# Fitting a nanobody to an Enterobacterales transporter

This site on a transporter from Enterobacterales poses a mixed chemical problem. Its nonpolar side chains call for close cover, an exposed strand offers backbone hydrogen bonds that demand precise geometry, and nearby charged groups need either water or a suitable partner. A nanobody has to accommodate all of these at once.

The target sequence, which may be a single domain of the transporter: MLSVRSFFAAAEGLFTDLESRIKGKRIVVLKWDAVPVLDAGGLDAFQRFVKRLPEGCELRISNLEFQPLRTMARAGIKPIPGRLTFFPNRTAALADLIS

The starting nanobody: QLQLVESGGGLVQAGGSMRLSCAASGSVSNVNMGWHRQAPGKQRELVALIINYLHLADDSVKGRFTISRDNTKNTVYLQMNSLKVEDTAVYYCARIHPFGDGADYWGQGTQVTVSS

Predicted structure:
């Protein structure tokens, strides 16, 4: 499980680093509680990261604030079953792994 | 063709509560749904959104408005509490367009009027 702690002008570097860390993982949880604002650069970097997810890797987004959520929705980002899913918090995002 | 029909609007005193309903002619469980509002002389604005298991409201109404969905009834709700005069608007239920141009299906809207 990974957290996004800082999400601004350096977003490309953050997601490039994440790409190397998630290799071979089947489920990745990104906690977005430290991201009150998502700008165009951050959005673009996130979209590329999602496109480049390894086959069989599911990305779960948790703790997203309203501004970033609205920005993603306006850009056409939508849930992708088995690949991109949105949850209110970390507990909900991990619920099916604990049972 | 998805059809959306809002109901539940009307006149309410400040501090009161009201629940809006949005009946859909098809499934709403796998799509992004939102509530928008348009006050007189203002642009239509998104106030609440559902994506997957995430239900959020805009900061201006956070803690007062809650969006929810009943997939067995193909219905989306907006619970509005602690209403203020500035919440007076026409409220629209919408399916959020998957390609980022706003909503691709709108209801006809329901008027909410908050009096002091």
């Amino acid at each position: 499980m990974l957290s996004v702690r800082s999400f601004f002008a350096a977003a490309e570097g953050l997601f490039t680093d994440l790409e190397s860390r998630i290799k071979g993982k089947r489920i990745v949880v990104l906690k977005w509680d430290a991201v009150p604002v998502l700008d165009a650069g951050g959005l673009d970097a996130f979209q590329r990261f999602v496109k480049r997810l390894p086959e069989g890797c599911e990305l779960r987004i948790s703790n997203l604030e309203f501004q970033p959520l609205r920005t993603m929705a306006r850009a056409g980002i939508k849930p992708i079953p088995g690949r991109l899913t949105f949850f209110p918090n970390r507990t909900a995002a991990l619920a099916d792994l604990i049972s | 063709q998805l059809q959306l029909v809002e109901s539940g609007g009307g006149l309410v005193q400040a501090g009161g509560s009201m629940r809006l309903s949005c009946a859909a002619s098809g499934s709403v469980s796998n799509v992004n749904m939102g509530w928008h509002r348009q006050a007189p002389g203002k642009q239509r604005e998104l106030v609440a959104l559902i994506i997957n298991y995430l239900h959020l409201a805009d900061d201006s109404v956070k803690g007062r408005f809650t969006i929810s969905r009943d997939n067995t009834k193909n219905t989306v709700y907006l619970q509005m509490n602690s209403l203020k005069v500035e919440d007076t608007a026409v409220y629209y239920c919408a399916r959020i367009h998957p390609f980022g141009d706003g909503a691709d299906y709108w209801g006809q809207g329901t008027q909410v009027t908050v009096s002091s």

All structures and binding effects described here are computed predictions, not experimental observations. Residues are numbered sequentially along each chain, without an antibody numbering scheme.

The starting binder works mainly through CDR2, the second of its three complementarity-determining regions. Its L49, I51, L54 and L56 gather around target L69, while its N52 and Y53 run along the strand containing target F86. Framework residue L46 lies against target F66 and R70, and binder D58 forms a salt bridge with that arginine. Each round tests replacements in the incumbent, the best design so far, and they are carried forward only if the variant ranks higher.

## Round 1: Y53F and L56I

Both replacements fall in CDR2. Binder Y53 rests against target T85 and F87 and shares a backbone hydrogen bond with F86, while binder L56 meets target E65, F66 and L69.

With Y53F and L56I, the nanobody is likely a far poorer binder than the incumbent. No reliable bound structure emerges. Removing the tyrosine hydroxyl or moving the leucine's branch nearer the backbone could be responsible, but the effects cannot be separated.

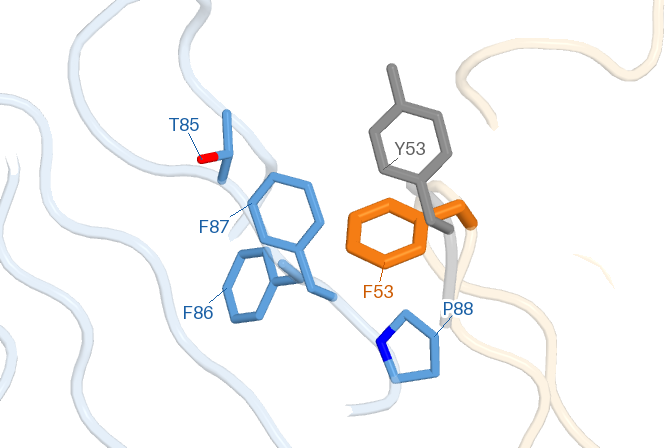
Binder replacement Y53F, with the old side chain in gray, the new one in orange, and target T85, F86, F87 and P88 in blue. Dashes in these pictures mark polar contacts in a single prediction; only those that persist from model to model count as bonds in the text.

## Round 2: F99G

Binder F99, in CDR3, only grazes target G76. Glycine removes its side chain altogether.

There is reason to expect that F99G makes binding weaker, so F99 stays. The variant's placement on the target is uncertain, and so faint an original contact does not explain the loss. The ring may support the loop's shape, or glycine may make the loop too flexible.

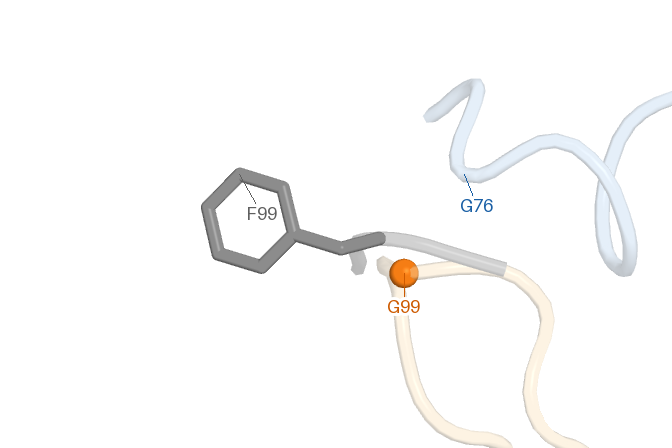
Binder replacement F99G beside target G76.

## Round 3: P98M

Binder P98, also in CDR3, lies against target K78. Methionine exchanges its compact ring for a long, flexible chain.

In silico, the P98M variant's affinity declines relative to the incumbent, and it is set aside. Its contacts cannot be assigned with confidence. Possibly the starting interface depends on proline's contact with the lysine, or on the restraint it gives the backbone.

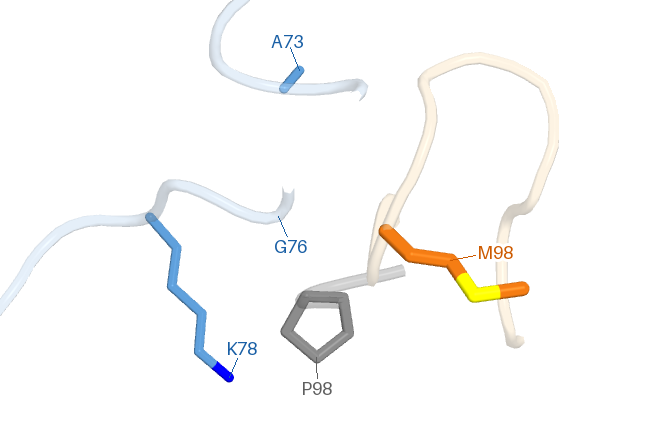
Binder replacement P98M near target A73, G76 and K78.

## Round 4: A57Y and P98S

Binder A57, in CDR2, lightly brushes target F66 and becomes a bulky tyrosine. Binder P98, against target K78, becomes a small, polar serine.

For this variant, predicted affinity decreases, and the starting design remains the incumbent. There is no dependable bound arrangement to inspect. Crowding by tyrosine and loss of the proline contact are both plausible, and neither can be singled out.

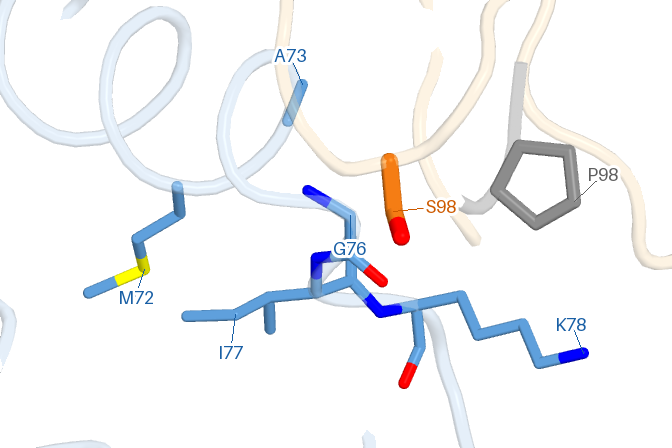
Binder replacement P98S, with the variant superimposed on the earlier design's pose, near target M72, A73, G76, I77 and K78.

## Round 5: N32I

Binder N32, in CDR1, makes only glancing contact with target I77, K78 and P79. Isoleucine is similar in size but nonpolar.

N32I likely yields a far better binder, and this variant becomes the incumbent. I32 settles against target A73, and binder L49 now also reaches target F66 and R70, although the salt bridge from binder D58 to R70 disappears. A hydrocarbon side chain probably suits alanine's methyl group better than an amide, which is costly to pull out of water. The changes elsewhere suggest that the binder also sits a little differently on the helix.

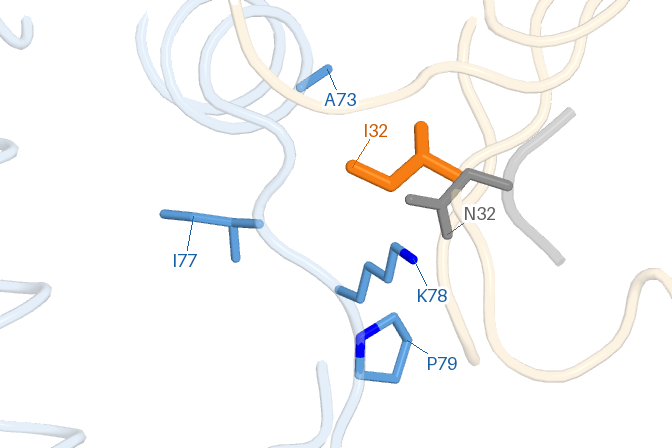
Binder replacement N32I among target A73, I77, K78 and P79.

## Round 6: D58R and P98V

Binder D58, in CDR2, now leans on target F66, while binder P98 only skims target G76 and K78. The replacements reverse the charge of the first and free the backbone of the second.

Together, D58R and P98V are expected to make binding neither stronger nor weaker, and neither is kept. R58 still meets target F66, and V98 contacts target G76. With the salt bridge already gone, charge at position 58 may matter little, though opposing effects could also cancel.

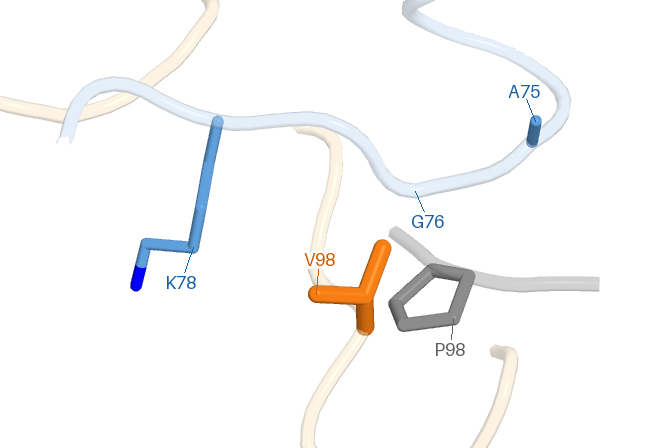
Binder replacement P98V near target A75, G76 and K78.

## Round 7: N52S

Binder N52, in CDR2, contacts target P79, T85 and F86 and hydrogen-bonds to the F86 backbone. Serine is also polar, but shorter.

In silico, the N52S variant's affinity falls below that of the incumbent, which stays in place. S52 preserves the hydrogen bond and the strand contacts but no longer reaches target P79. That lost packing is a plausible cause.

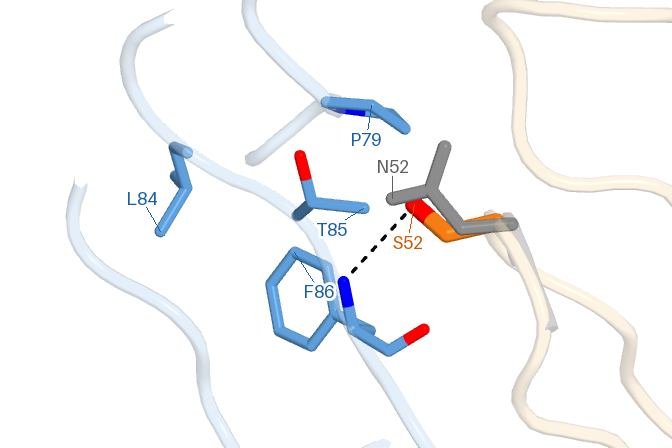
Binder replacement N52S with target P79, L84, T85 and F86.

## Round 8: L56F

Binder L56 nestles among target E65, F66 and L69, at the start of a helix. Phenylalanine keeps the position hydrophobic but makes it larger and flatter.

With L56F on the binder, predicted affinity drops sharply, and leucine is retained. The variant cannot be placed reliably on the target. A rigid ring may fit poorly in a space that accommodates leucine, which would mean that hydrophobicity alone is not enough here.

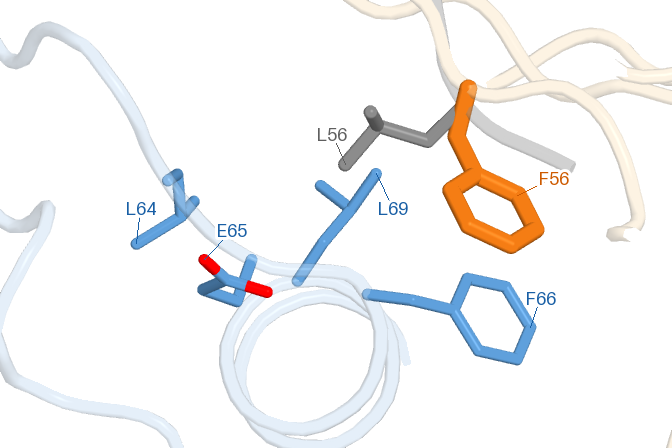
Binder replacement L56F among target L64, E65, F66 and L69.

## Round 9: L56H

The same leucine, against target E65, F66 and L69, now becomes histidine, whose smaller ring can form hydrogen bonds.

L56H likely gives a poorer binder than the incumbent and is not kept. Yet H56 retains those neighbours and adds a hydrogen bond to the backbone of target L64, while binder P98 gains contact with target K78. The contacts alone do not account for the decline. Stripping water from a polar ring may cost more than the new bond repays.

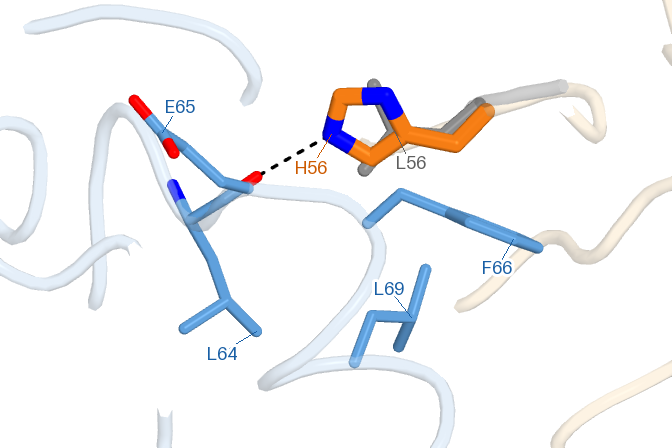
Binder replacement L56H among target L64, E65, F66 and L69.

## Round 10: P98H

Histidine next replaces binder P98, which in the incumbent has only marginal contact with target G76 and K78.

There is reason to expect that P98H leaves binding about as strong as before, so the incumbent stands. H98 makes no persistent contact with the target. Proline may matter less with I32 present than it does in round 3, although the substituting residues also differ.

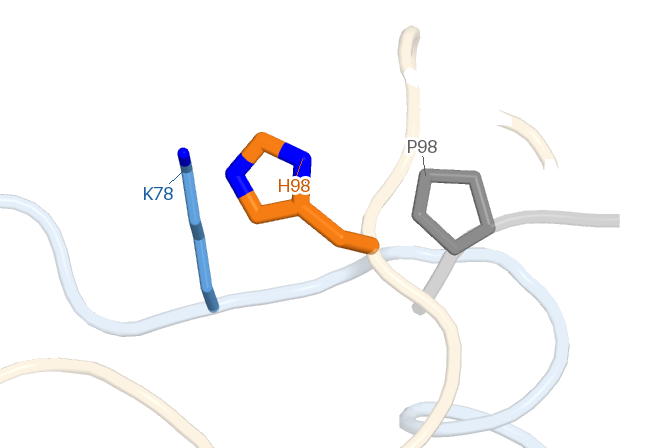
Binder replacement P98H near target K78, with the old binder superimposed on the new pose.

## Round 11: V31E and N52S

Binder V31, in CDR1, just brushes target P79 and becomes a negatively charged glutamate. Binder N52, against target P79, T85 and F86, again becomes serine.

In silico, this variant's affinity improves over the incumbent, and both replacements join N32I. E31 forms a salt bridge with target K78. S52 again keeps its hydrogen bond to target F86 and loses P79. Since N52S alone is unfavorable in the same background, the gain probably comes from glutamate's charge pairing, with serine carried along.

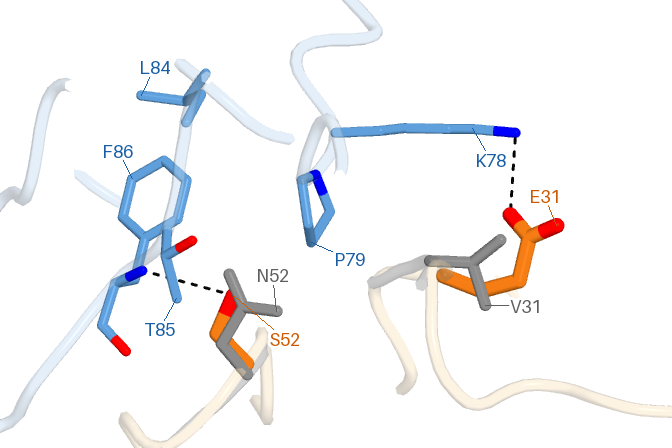
Binder replacements V31E and N52S with target K78, P79, L84, T85 and F86.

## Round 12: H97V

Binder H97, in CDR3, has no lasting contact with the target. Valine makes the position smaller and nonpolar.

With H97V on the binder, computed affinity roughly matches the incumbent's, and histidine stays. V97 only grazes target R74, presumably too lightly to contribute much.

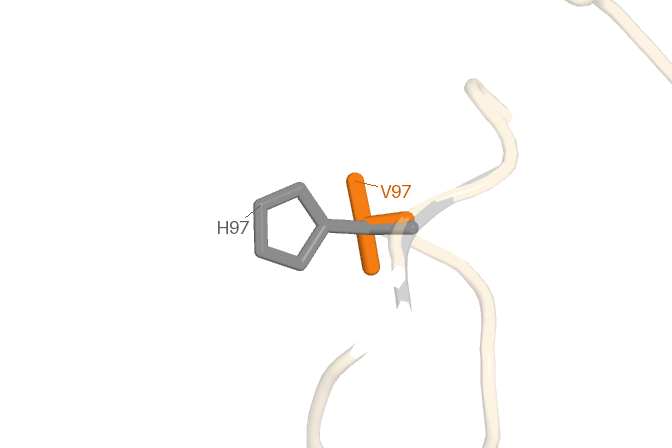
Binder replacement H97V, with no target residue near enough to be drawn.

## Round 13: H55P

Binder H55 lies between the interface leucines L54 and L56 of CDR2 but does not itself engage the target consistently. It is replaced by proline.

H55P likely makes a better binder and is carried into the new incumbent. P55 has only a slight contact with target P88. Elsewhere, binder I32 gains target K78 and binder P98 gains target R74, while binder I96 loses its contact with target A73. Because proline restricts backbone rotation, it may hold CDR2 in a suitable shape, making the benefit largely indirect.

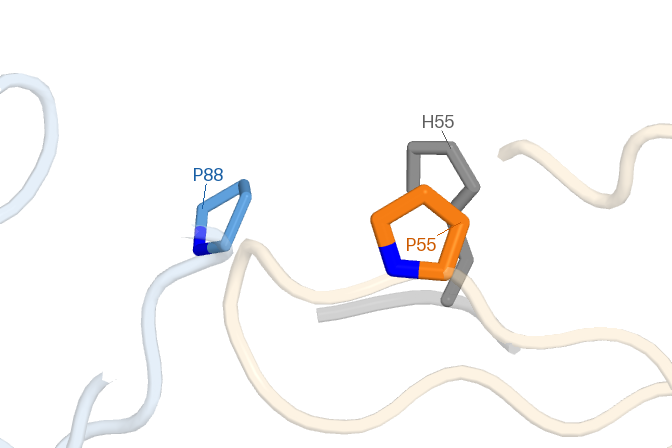
Binder replacement H55P beside target P88.

## Round 14: E31D

Binder E31 forms the salt bridge with target K78. Aspartate carries the same charge on a chain one methylene shorter.

E31D is expected to make binding neither stronger nor weaker, so glutamate remains. D31 maintains the salt bridge, perhaps because the flexible lysine can adjust to either length.

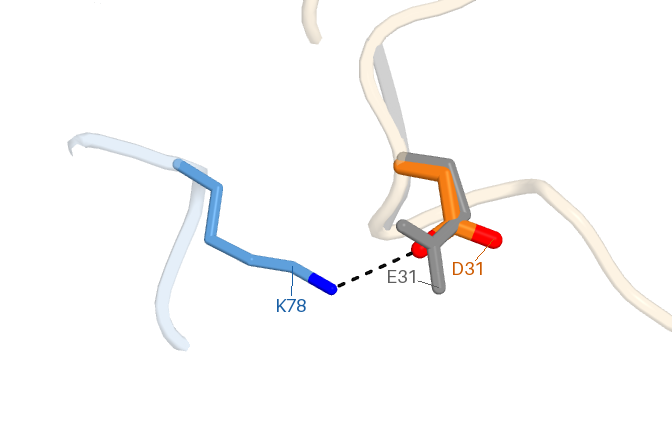
Binder replacement E31D beside target K78.

## Round 15: E31I

The same glutamate, paired with target K78, now becomes an uncharged, branched isoleucine.

In silico, the E31I variant's affinity declines relative to the incumbent, and it is dropped. I31 finds no stable partner, and the contacts of binder I32 with target K78 and binder P98 with target R74 vanish along with the salt bridge. Across valine, glutamate, aspartate and isoleucine, negative charge appears to be the useful property at this position.

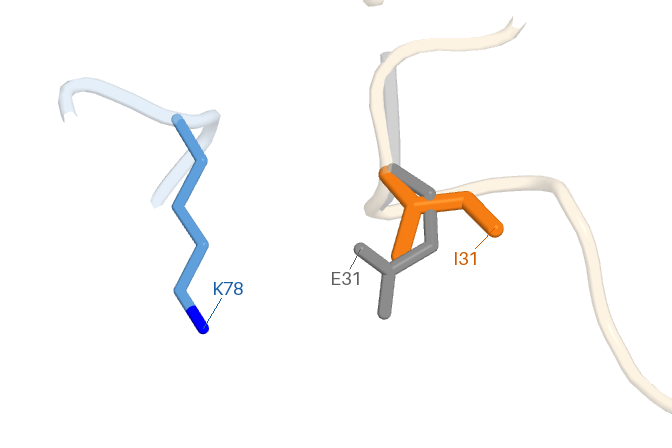
Binder replacement E31I beside target K78.

## Round 16: L49I

Binder L49, in CDR2, spans target F66, L69 and R70 on the helix. Isoleucine has the same atoms but branches closer to the backbone.

With L49I on the binder, modelled affinity decreases, and leucine is kept. I49 still meets target F66 and L69 but loses R70. Leucine's more distant branch probably provides the reach needed to lie against the arginine.

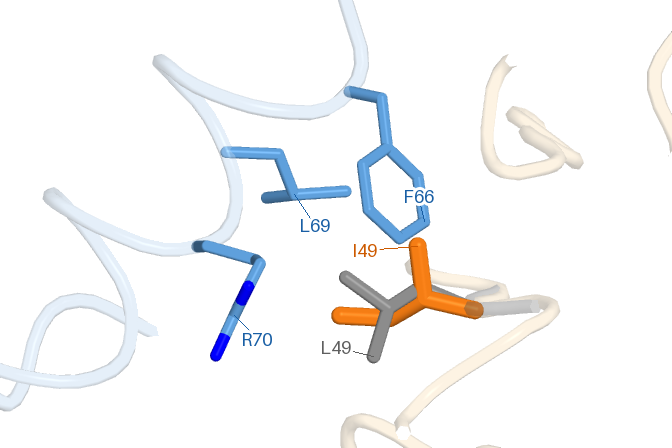
Binder replacement L49I with target F66, L69 and R70.

## The final design and what this target wants

The best design overall carries V31E, N32I, N52S and H55P. It is predicted to bind far better than the start, and its interface is modelled with confidence.

Its sequence: QLQLVESGGGLVQAGGSMRLSCAASGSVSNEIMGWHRQAPGKQRELVALIISYLPLADDSVKGRFTISRDNTKNTVYLQMNSLKVEDTAVYYCARIHPFGDGADYWGQGTQVTVSS

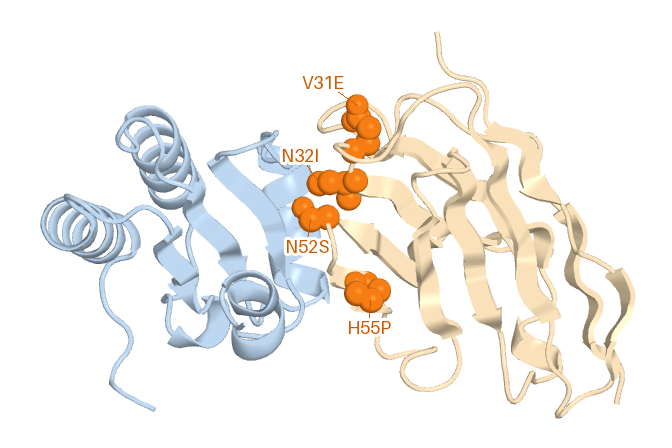
The whole final complex, with the target in pale blue, the binder in pale orange, and side chains that differ from the start as orange spheres.

The predictions favor closely fitted aliphatic side chains over the target's helix. Binder I32, the source of the largest gain, covers target A73, while binder L46, L49 and L56 cover the surface formed by target F66, L69 and R70. Shape appears to count as much as hydrophobicity: leucine is preferred to isoleucine at binder position 49, and to phenylalanine or histidine at 56. The combination of Y53F and L56I is also best avoided.

Along the target's strand, the modelled interface uses hydrogen bonds from binder positions 52 and 53 to the backbone of target F86, flanked by the binder's nonpolar I51 and L54. Those flanking residues, like L46, are untested. A small polar side chain serves at 52, where asparagine outperforms serine in the direct comparison, and proline is favored over histidine at 55.

At the edge of the site, the predictions favor an acidic residue of either length at binder position 31, opposite target K78, over a nonpolar one. CDR3 tolerates some change at 97 and 98 in designs containing I32, but methionine at 98 and glycine at 99 both weaken predicted binding in the starting design.